An arginine on a strand of the target offers a binder a long, positively charged side chain, in a site that also includes valines, leucines, a phenylalanine and polar loops. The target is a cupin domain-containing protein from a Gemmatimonadota bacterium, possibly one domain of it, and the binder is a nanobody. Nothing here has been measured: every structure and outcome is computed by a model that predicts structures.

Target sequence: MDHPISTPQHLAKLVDYQDGSVVSRVLFRGPGGTITLFAFAEGQGLSEHTNPNDAVVQILDGEVSIRIAETIHHVEEGGVLHLPPSVPHALLEGAPFKMLLTLLKVPPRED

Starting nanobody: QVQLQESGGGLVQAGGSLRLSCAASGNTSSIYYSGWYRQAPGKERELVAGIIEDAFANYADSVKGRFTISRDNAKNTVYLQMNSLKPEDTAVYYCAVNTGDYVRLNGPLDYWGQGTQVTVSS

The two are predicted to dock like this:
Amino acid sequence: MDHPISTPQHLAKLVDYQDGSVVSRVLFRGPGGTITLFAFAEGQGLSEHTNPNDAVVQILDGEVSIRIAETIHHVEEGGVLHLPPSVPHALLEGAPFKMLLTLLKVPPRED
Amino acid sequence: QVQLQESGGGLVQAGGSLRLSCAASGNTSSIYYSGWYRQAPGKERELVAGIIEDAFANYADSVKGRFTISRDNAKNTVYLQMNSLKPEDTAVYYCAVNTGDYVRLNGPLDYWGQGTQVTVSS
Repeated sequence: MDHPISTPQHLAKLVDYQDGSVVSRVLFRGPGGTITLFAFAEGQGLSEHTNPNDAVVQILDGEVSIRIAETIHHVEEGGVLHLPPSVPHALLEGAPFKMLLTLLKVPPRED
Repeated sequence: QVQLQESGGGLVQAGGSLRLSCAASGNTSSIYYSGWYRQAPGKERELVAGIIEDAFANYADSVKGRFTISRDNAKNTVYLQMNSLKPEDTAVYYCAVNTGDYVRLNGPLDYWGQGTQVTVSS
């Protein structure tokens, strides 16, 4: 399976900003989760939401404030932050940033 | 190929609510991004809300706190719950999707619905 990281890559160079928008690129997808790269232009963020899976955010360029429940975390380039499952979180608007998102999926427990 | 059908539009008074639905058919397992876009007369089409896979939502500033995008993967349907509607929300609303592993939310998208009219009277 060919994917963007089948050979060594410089992560921040795999995605470019689009003015006034968000760019998303999946680097790897498997049954256990995904690795996705994002570029958020100035003024872009993600509104408050929850996710049933563990997520890990690594900032590759720029900086971002991330609210988890009632706490705001400022994450600079090179920083990493865990987003706990089922806890509301948001990526706050501000300066441009690029991030790597690792989503760790668990099997469905219902039915 | 993916085919999209919007429903749920109509006439509503300011302050009211509507829920738009976008049913997808065809090769729906490849859908990565789903979004709602709108175009008012004399204006360019603009992003209203987008959802990457079924978790990562992005909203236009003008609708934050009032609109909610969601996705039901079992039904291959994306919803836009629109609350506290204003006359400025009057537009044709389009559902659009991207397949594969890449999207620019304000860029070209692979598949578009035919649109549903939302009219908000004052």

Residues are numbered sequentially along each chain, not by an antibody scheme. At the start, the nanobody's CDR3 loop lies along the target strand from Val22 to Val26, pairing with it through backbone hydrogen bonds at binder positions 101, 103 and 105. Binder Glu53 and Asp101 form salt bridges with that arginine, target Arg29. In CDR2, binder Phe56 rests on target Leu46 and Leu101. Each candidate mutates the best design so far, initially this one, and is compared with it.

The first candidate changes Tyr32 to Gly, Ile52 to Leu, Tyr102 to Asp and Asn106 to Asp, and the predicted effect is negative. The model finds no reliable placement for it. Tyr32 had hydrogen-bonded to target Ser24 and lain against Val26, while Tyr102 covered target Val23 and Arg25. Asn106 had donated a hydrogen bond to the backbone of target Gly20, which an aspartate side chain normally cannot do. Any of these changes could be responsible.

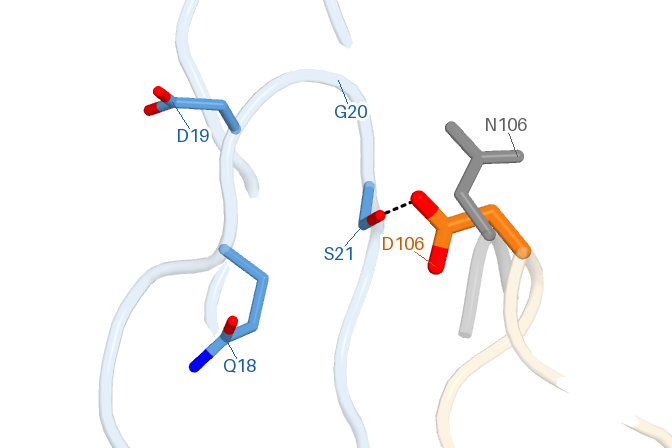
Asn106 to Asp near target Gly20 and Ser21, with the old side chain in gray, the new one in orange and target residues in blue. Here and below, any dashes link polar atoms that lie close in one sampled model; the text follows the consensus of the predictions, so the two can differ.

Combining Ile52 to Leu, Tyr59 to Leu, Asp101 to Leu and Arg104 to Lys gives a predicted loss. Again the binding position is uncertain. Leucine cannot replace the salt bridge from Asp101 to target Arg29, a plausible cost, but the packing of Tyr59 on target Ser47 and of Arg104 on target Gln18 and Val23 is also at stake.

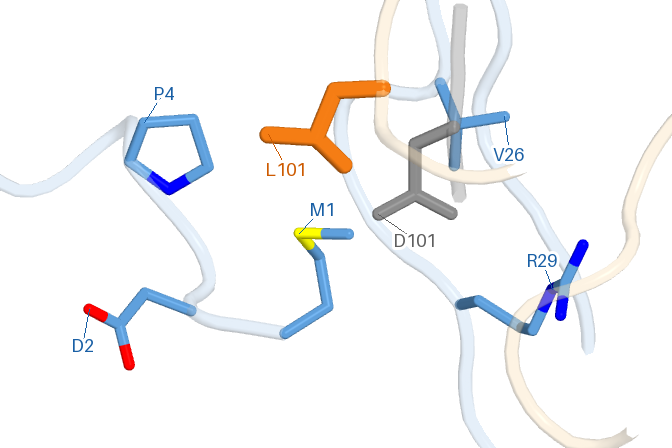
Asp101 to Leu, with target Val26 and Arg29.

With Tyr32 to Phe and Ala57 to Pro, the nanobody comes out far behind in the prediction. No dependable complex emerges. Phenylalanine lacks the hydroxyl that probably links Tyr32 to target Ser24. Proline has no backbone NH and restricts the chain, so it may disturb the backbone pairing of Ala57 with target Ser47. The two effects cannot be separated.

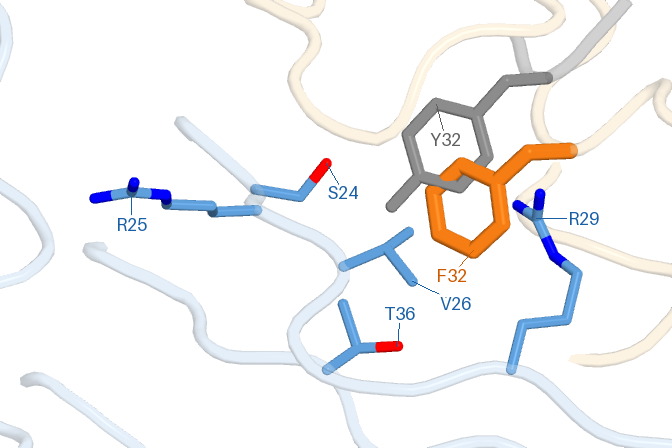
Tyr32 to Phe, with target Ser24, Val26 and Arg29.

Tyr102 to Glu, on its own, is less likely to bind, by the model. The glutamate still lies against target Arg25 but gives up the ring's contact with target Val23. Elsewhere, binder Asp101 loses its salt bridge to target Arg29, and backbone hydrogen bonds from binder Ala57 to target Ser47 and from binder Leu105 to target Ser21 disappear. An acid beside an arginine looks attractive, yet here the wider interface seems to loosen.

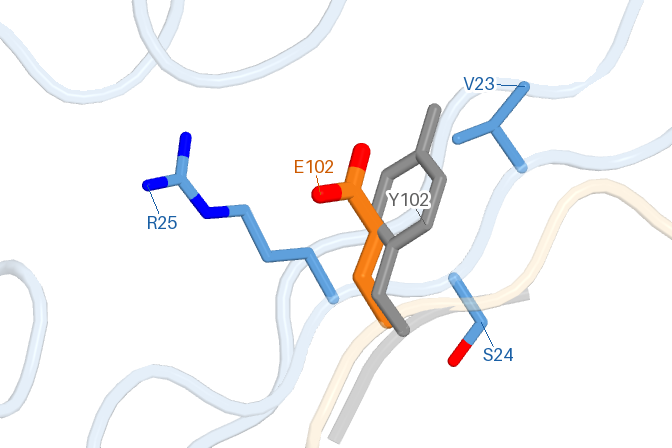
Tyr102 to Glu, with target Val23, Ser24 and Arg25.

A large predicted loss follows from Ile52 to His, Glu53 to Lys and Val103 to Asp. The model cannot settle on a pose. Lysine puts a positive charge where Glu53 paired with target Arg29, and aspartate is a poor strand former to put where Val103 paired with the backbone of target Ser24. Ile52 had only grazed target Ser24 and Phe38.

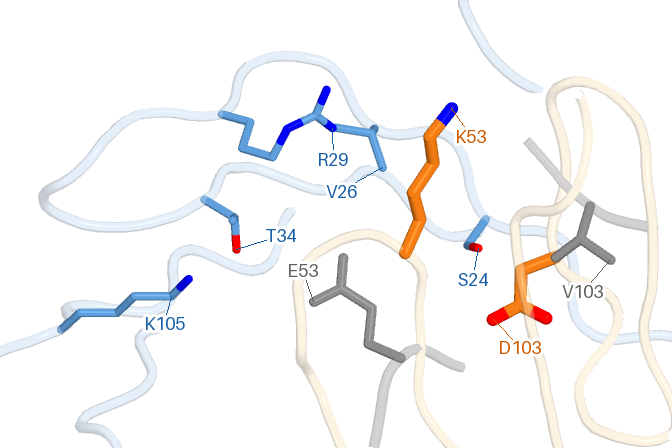
Val103 to Asp and Glu53 to Lys, with target Ser24, Val26 and Arg29.

For Asp101 to Thr alone, the predicted effect is negative. The aspartate had paired with the backbone of target Val26, packed against it and formed a salt bridge with target Arg29; with threonine, no trustworthy pose remains. Threonine generally suits strands, so the missing charge is the likelier cause, which also fits the earlier leucine at this position.

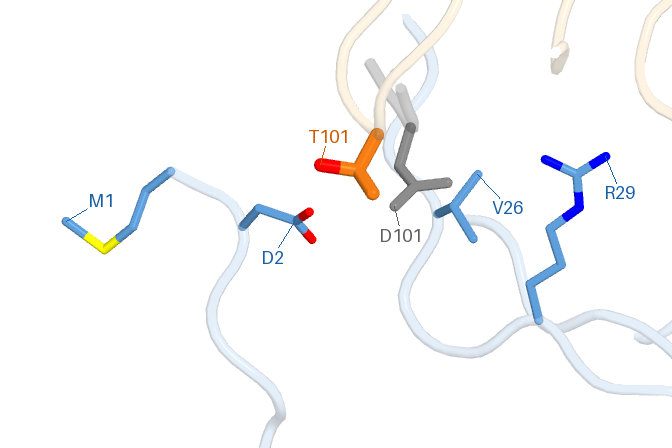
Asp101 to Thr, with target Val26 and Arg29.

Tyr102 to Glu together with Leu105 to Phe comes out ahead in the prediction. Glu102 again trades away target Val23 while staying on Arg25. Phe105 keeps the leucine's backbone pairing and packing with target Val22, though not its hydrogen bond to target Ser21. Since Glu102 alone fell behind, Phe105 makes the difference in this pair. Its ring may cover the valine better, but the contacts do not establish that. Both mutations are carried forward.

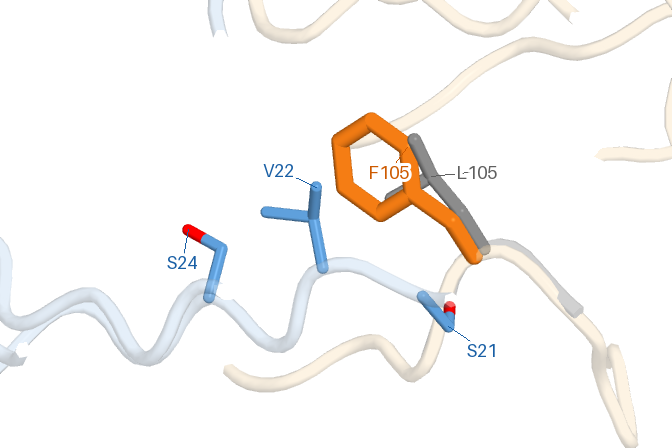
Leu105 to Phe, with target Ser21, Val22 and Ser24.

Changing Val103 to Thr and Gly107 to Ser makes the nanobody much less likely to bind, by the model. Its placement becomes unreliable. Both original residues worked through their backbones, Val103 with target Ser24 and Gly107 with target Gln18. Threonine keeps valine's shape but adds polarity, and serine allows fewer backbone conformations than glycine, so either might unsettle CDR3.

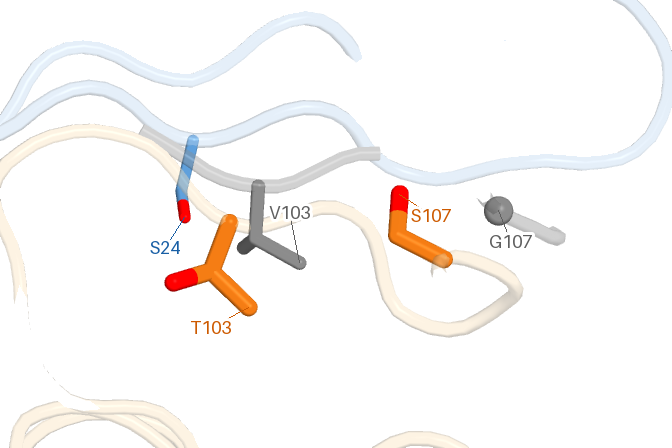
Val103 to Thr and Gly107 to Ser, with target Ser24.

Ala55 to Gly, Asn58 to Phe and Arg104 to Asn produce a predicted gain. Position 58 exchanges its contact with target Val22 and hydrogen bonds to Gln44 and Gly45 for hydrophobic packing on target Phe40 and Leu46. Asn104 keeps the arginine's contacts with target Gln18 and Val23 and adds a hydrogen bond to Ser21. Position 55 remains marginal. Binder Asp54 also comes to rest on target Leu103, and the backbone of binder Gly100 bonds to target Arg29. The mutations share the credit, and all are kept.

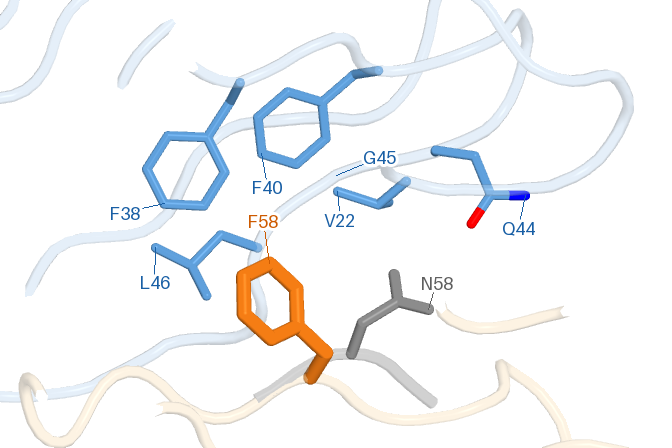
Asn58 to Phe, with target Val22, Phe40, Gln44 and Leu46.

Ile52 to Leu leaves the prediction essentially level. Both isomers pack against target Phe38, suggesting that this contact tolerates either branching pattern. The best design so far retains isoleucine.

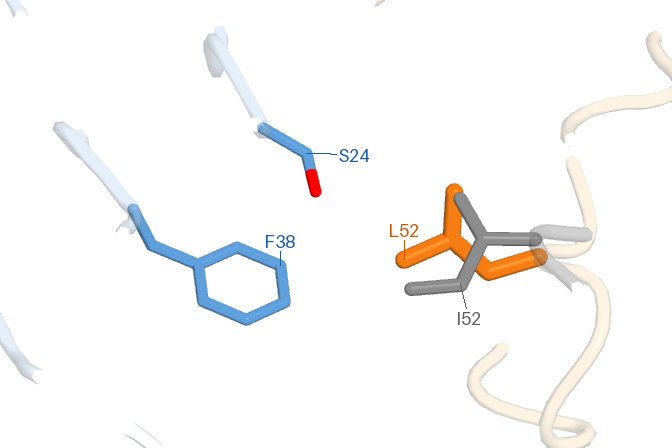
Ile52 to Leu, with target Ser24 and Phe38.

For Glu53 to Asp, Asp54 to Ile, Phe58 to His and Thr99 to Val, the predicted effect is positive. The shorter acid at 53 no longer packs on target Arg29 but preserves the salt bridge. Ile54 keeps the backbone hydrogen bond to target Asn51 and replaces a charge against target Leu103 with a hydrocarbon, plausibly a better match. His58 leaves target Phe40 and Leu46 to pack on Val22 and hydrogen-bond to Gln44. Position 99 has no consistent contact before or after. No mutation is isolated, and the whole set enters the best design so far.

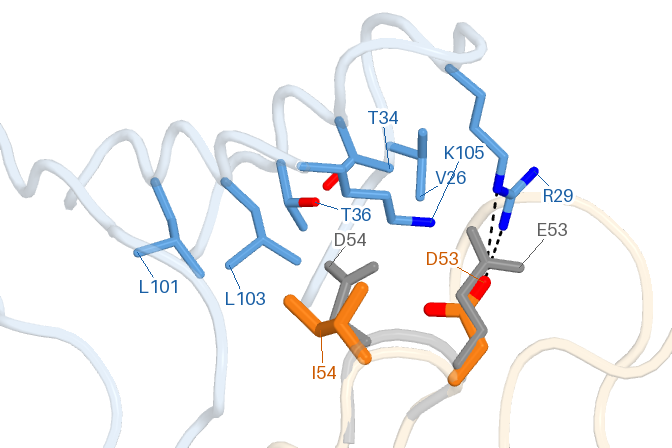
Asp54 to Ile and Glu53 to Asp, with target Arg29, Thr34 and Leu103.

The candidate with Asp53 to Trp, His58 to Val, Val103 to Phe and Asn106 to Ser falls far behind in the prediction. The model has no firm pose for it. Tryptophan removes an acidic partner of target Arg29, valine cannot offer the histidine's hydrogen bond to target Gln44, and serine may be too short to reach target Gly20. The ring at 103 also adds bulk within the strand pairing.

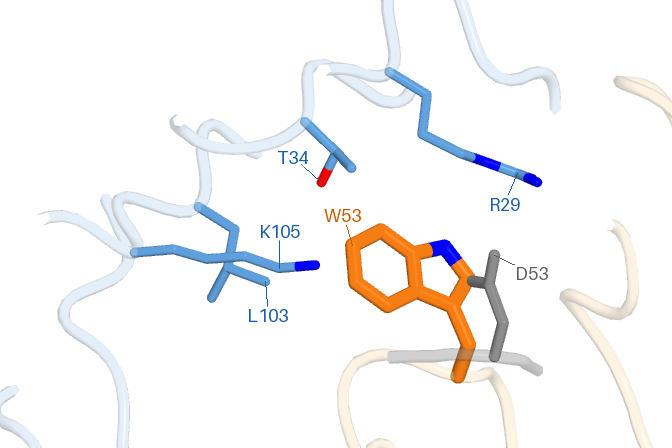
Asp53 to Trp, with target Arg29, Thr34 and Leu103.

Trimming Ile54 to Val brings a predicted loss. Valine still meets target Leu103 and now touches target Thr34, but the backbone hydrogen bond to target Asn51 is gone. The smaller side chain may fill this spot less well, although the contacts leave the cause open.

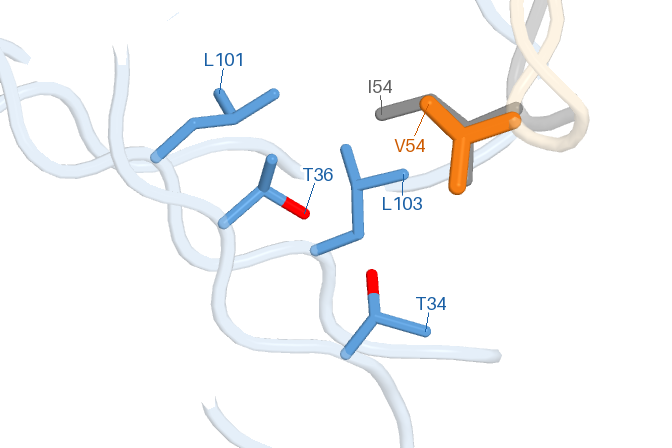
Ile54 to Val, with target Thr34, Thr36, Leu101 and Leu103.

Ile52 to Val, His58 to Leu and Val103 to Asn have a strongly negative predicted effect. Val52 no longer reaches target Phe38 and only brushes Ser24. Leu58 packs on target Val22 and Leu46 but loses the hydrogen bond to Gln44, while Asn103 preserves the backbone pairing with target Ser24. Binder Ile54 picks up target Thr34. The new packing evidently does not offset the combined costs.

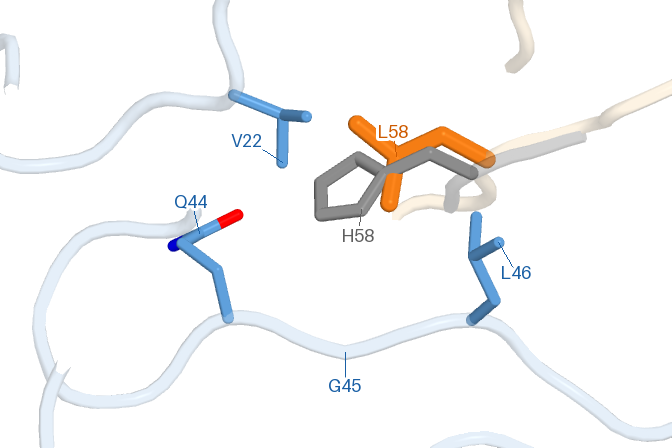
His58 to Leu, with target Val22, Gln44 and Leu46.

With Gly100 to Pro, the design is less likely to bind, by the model. Glycine had only a faint contact with target Arg29, and proline has no lasting one. Binder Asn106 even gains a hydrogen bond to target Ser21. The contacts explain little; proline may constrain the backbone just before CDR3 pairs with the target.

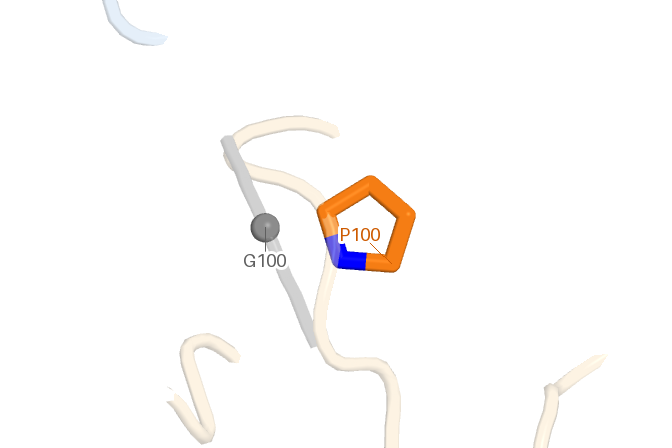
Gly100 to Pro, with no target residue close enough to be drawn.

Ala57 to Tyr, His58 to Leu, Glu102 to Gln and Val103 to Asn add up to a large predicted loss. Gln102 stays against target Arg25 but cannot keep the salt bridge that Glu102 makes in the best design so far. Leu58 touches target Leu46 in place of Val22 and Gln44, Tyr57 merely skims target His49 and Thr50, and Asn103 remains paired with target Ser24. Binder Tyr32 loses its hydrogen bond to target Ser24 and meets Arg29, and the backbone bond to target Asn51 moves from binder Ile54 to Gly55. Together these suggest a shifted fit.

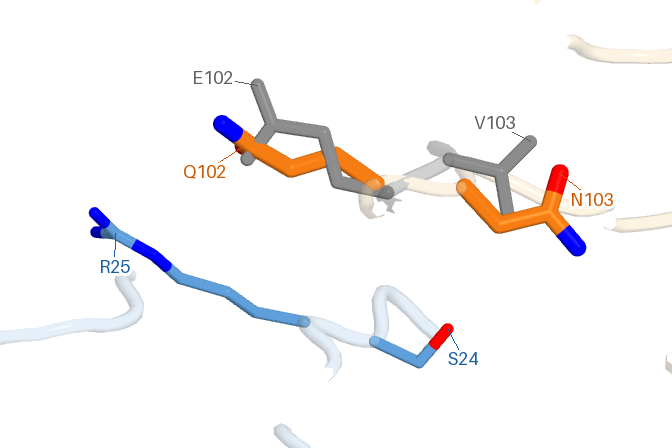
Val103 to Asn and Glu102 to Gln, with target Ser24 and Arg25.

A candidate carrying Ile54 to Gly, His58 to Lys, Glu102 to Tyr and Asn104 to Arg comes out far behind in the prediction. Lys58 keeps the histidine's contacts and adds a hydrogen bond to the backbone of target Gly45, and Tyr102 regains target Val23. Against that, Gly54 leaves target Leu103, position 102 loses its salt bridge to target Arg25, and Arg104 loses target Val23 and Ser21. Restoring the starting residues at 102 and 104 does not rescue this combination.

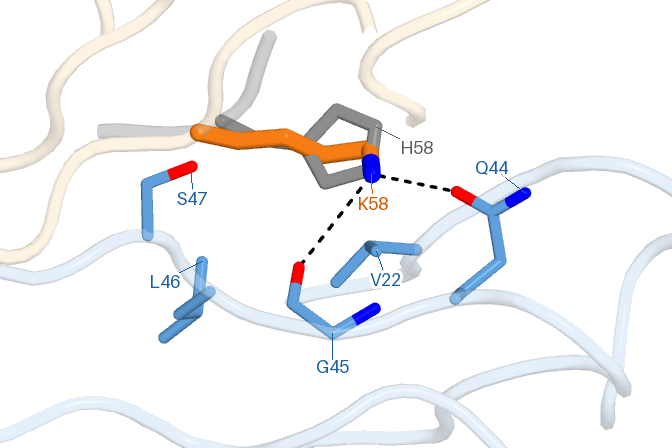
His58 to Lys, with target Val22, Gln44 and Gly45.

Phe56 to Asn with Val103 to Trp is much less likely to bind, by the model. No convincing pose is found. Phe56 had nestled among target Phe38, Phe40, Leu46, His49 and Leu91, a mostly hydrophobic setting ill suited to a small amide. Tryptophan may also crowd the pairing with target Ser24.

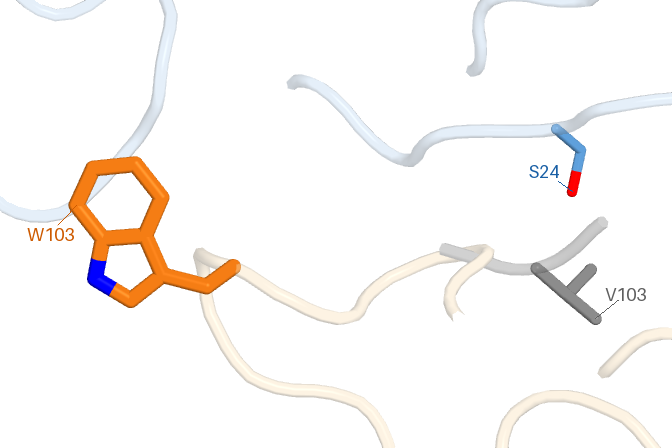
Val103 to Trp beside target Ser24, with the variant laid onto the earlier design's pose.

Phe56 to Ile yields a predicted gain. Isoleucine keeps target Phe38 and Leu46 but gives up Phe40, His49 and Leu91. Binder Ile54 gains target Thr34 while losing its bond to Asn51, and binder His58 gains target Leu46. Binder Tyr59 and Asp101 stop packing on target Ser47 and Val26, respectively. Contacts alone do not account for the gain; a smaller hydrophobic residue may let CDR2 settle more comfortably. The mutation is kept.

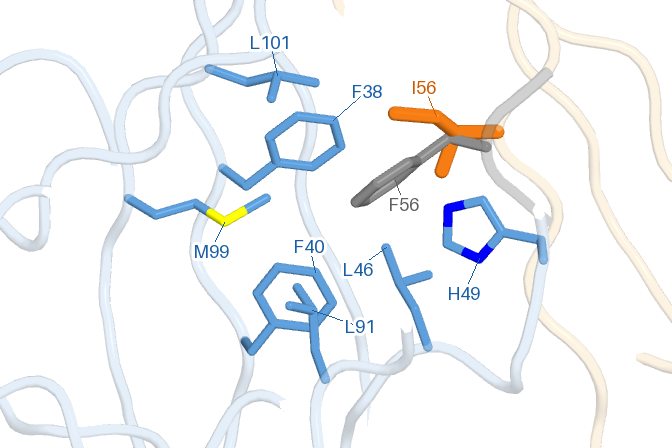
Phe56 to Ile, with target Phe38, Phe40, Leu46, His49 and Leu91.

This design is the best overall, far ahead of the start in the prediction and with a confidently modelled interface. It differs from the start at Asp53, Ile54, Gly55, Ile56, His58, Val99, Glu102, Asn104 and Phe105.

Final nanobody: QVQLQESGGGLVQAGGSLRLSCAASGNTSSIYYSGWYRQAPGKERELVAGIIDIGIAHYADSVKGRFTISRDNAKNTVYLQMNSLKPEDTAVYYCAVNVGDEVNFNGPLDYWGQGTQVTVSS

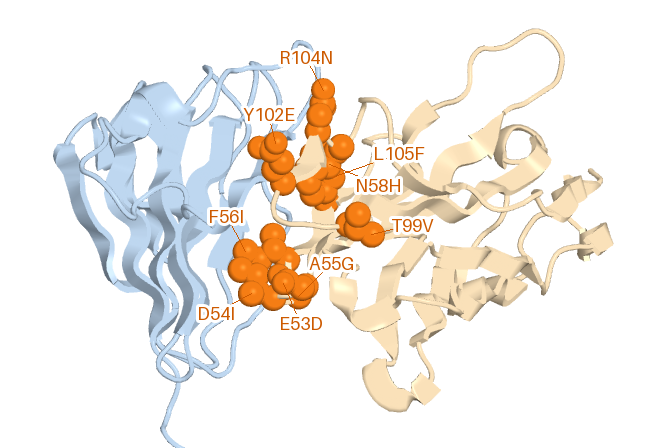
The whole final complex, with the target in pale blue, the binder in pale orange and side chains that differ from the start as orange spheres.

For this target, the predictions favor a CDR3 whose backbone pairs with target Val26, Ser24 and Val22 through binder positions 101, 103 and 105. They favor acids at binder 53 and 101 facing target Arg29, with the most direct evidence at 101. Binder Glu102 pairs with target Arg25, but first becomes useful alongside Phe105 on target Val22. Binder Asn104 and Asn106 supply hydrogen bonds to the loop at target Gly20 and Ser21, and binder Tyr32 supplies one to target Ser24.

In CDR2, the model prefers aliphatic side chains of the right size: isoleucine or leucine at 52 against target Phe38, isoleucine over valine at 54 against target Leu103, and isoleucine over phenylalanine at 56 against target Phe38 and Leu46. Histidine at binder 58 suits a spot offering both packing and a hydrogen bond to target Gln44, though it is never tested alone.

The predictions argue against removing the charge at binder 101 or putting proline at 100. They also suggest leaving binder Val103 in place, since every replacement appears in a large predicted loss, albeit always with other mutations. Extra contacts are not enough in themselves: the model can prefer a smaller side chain that touches less of the target.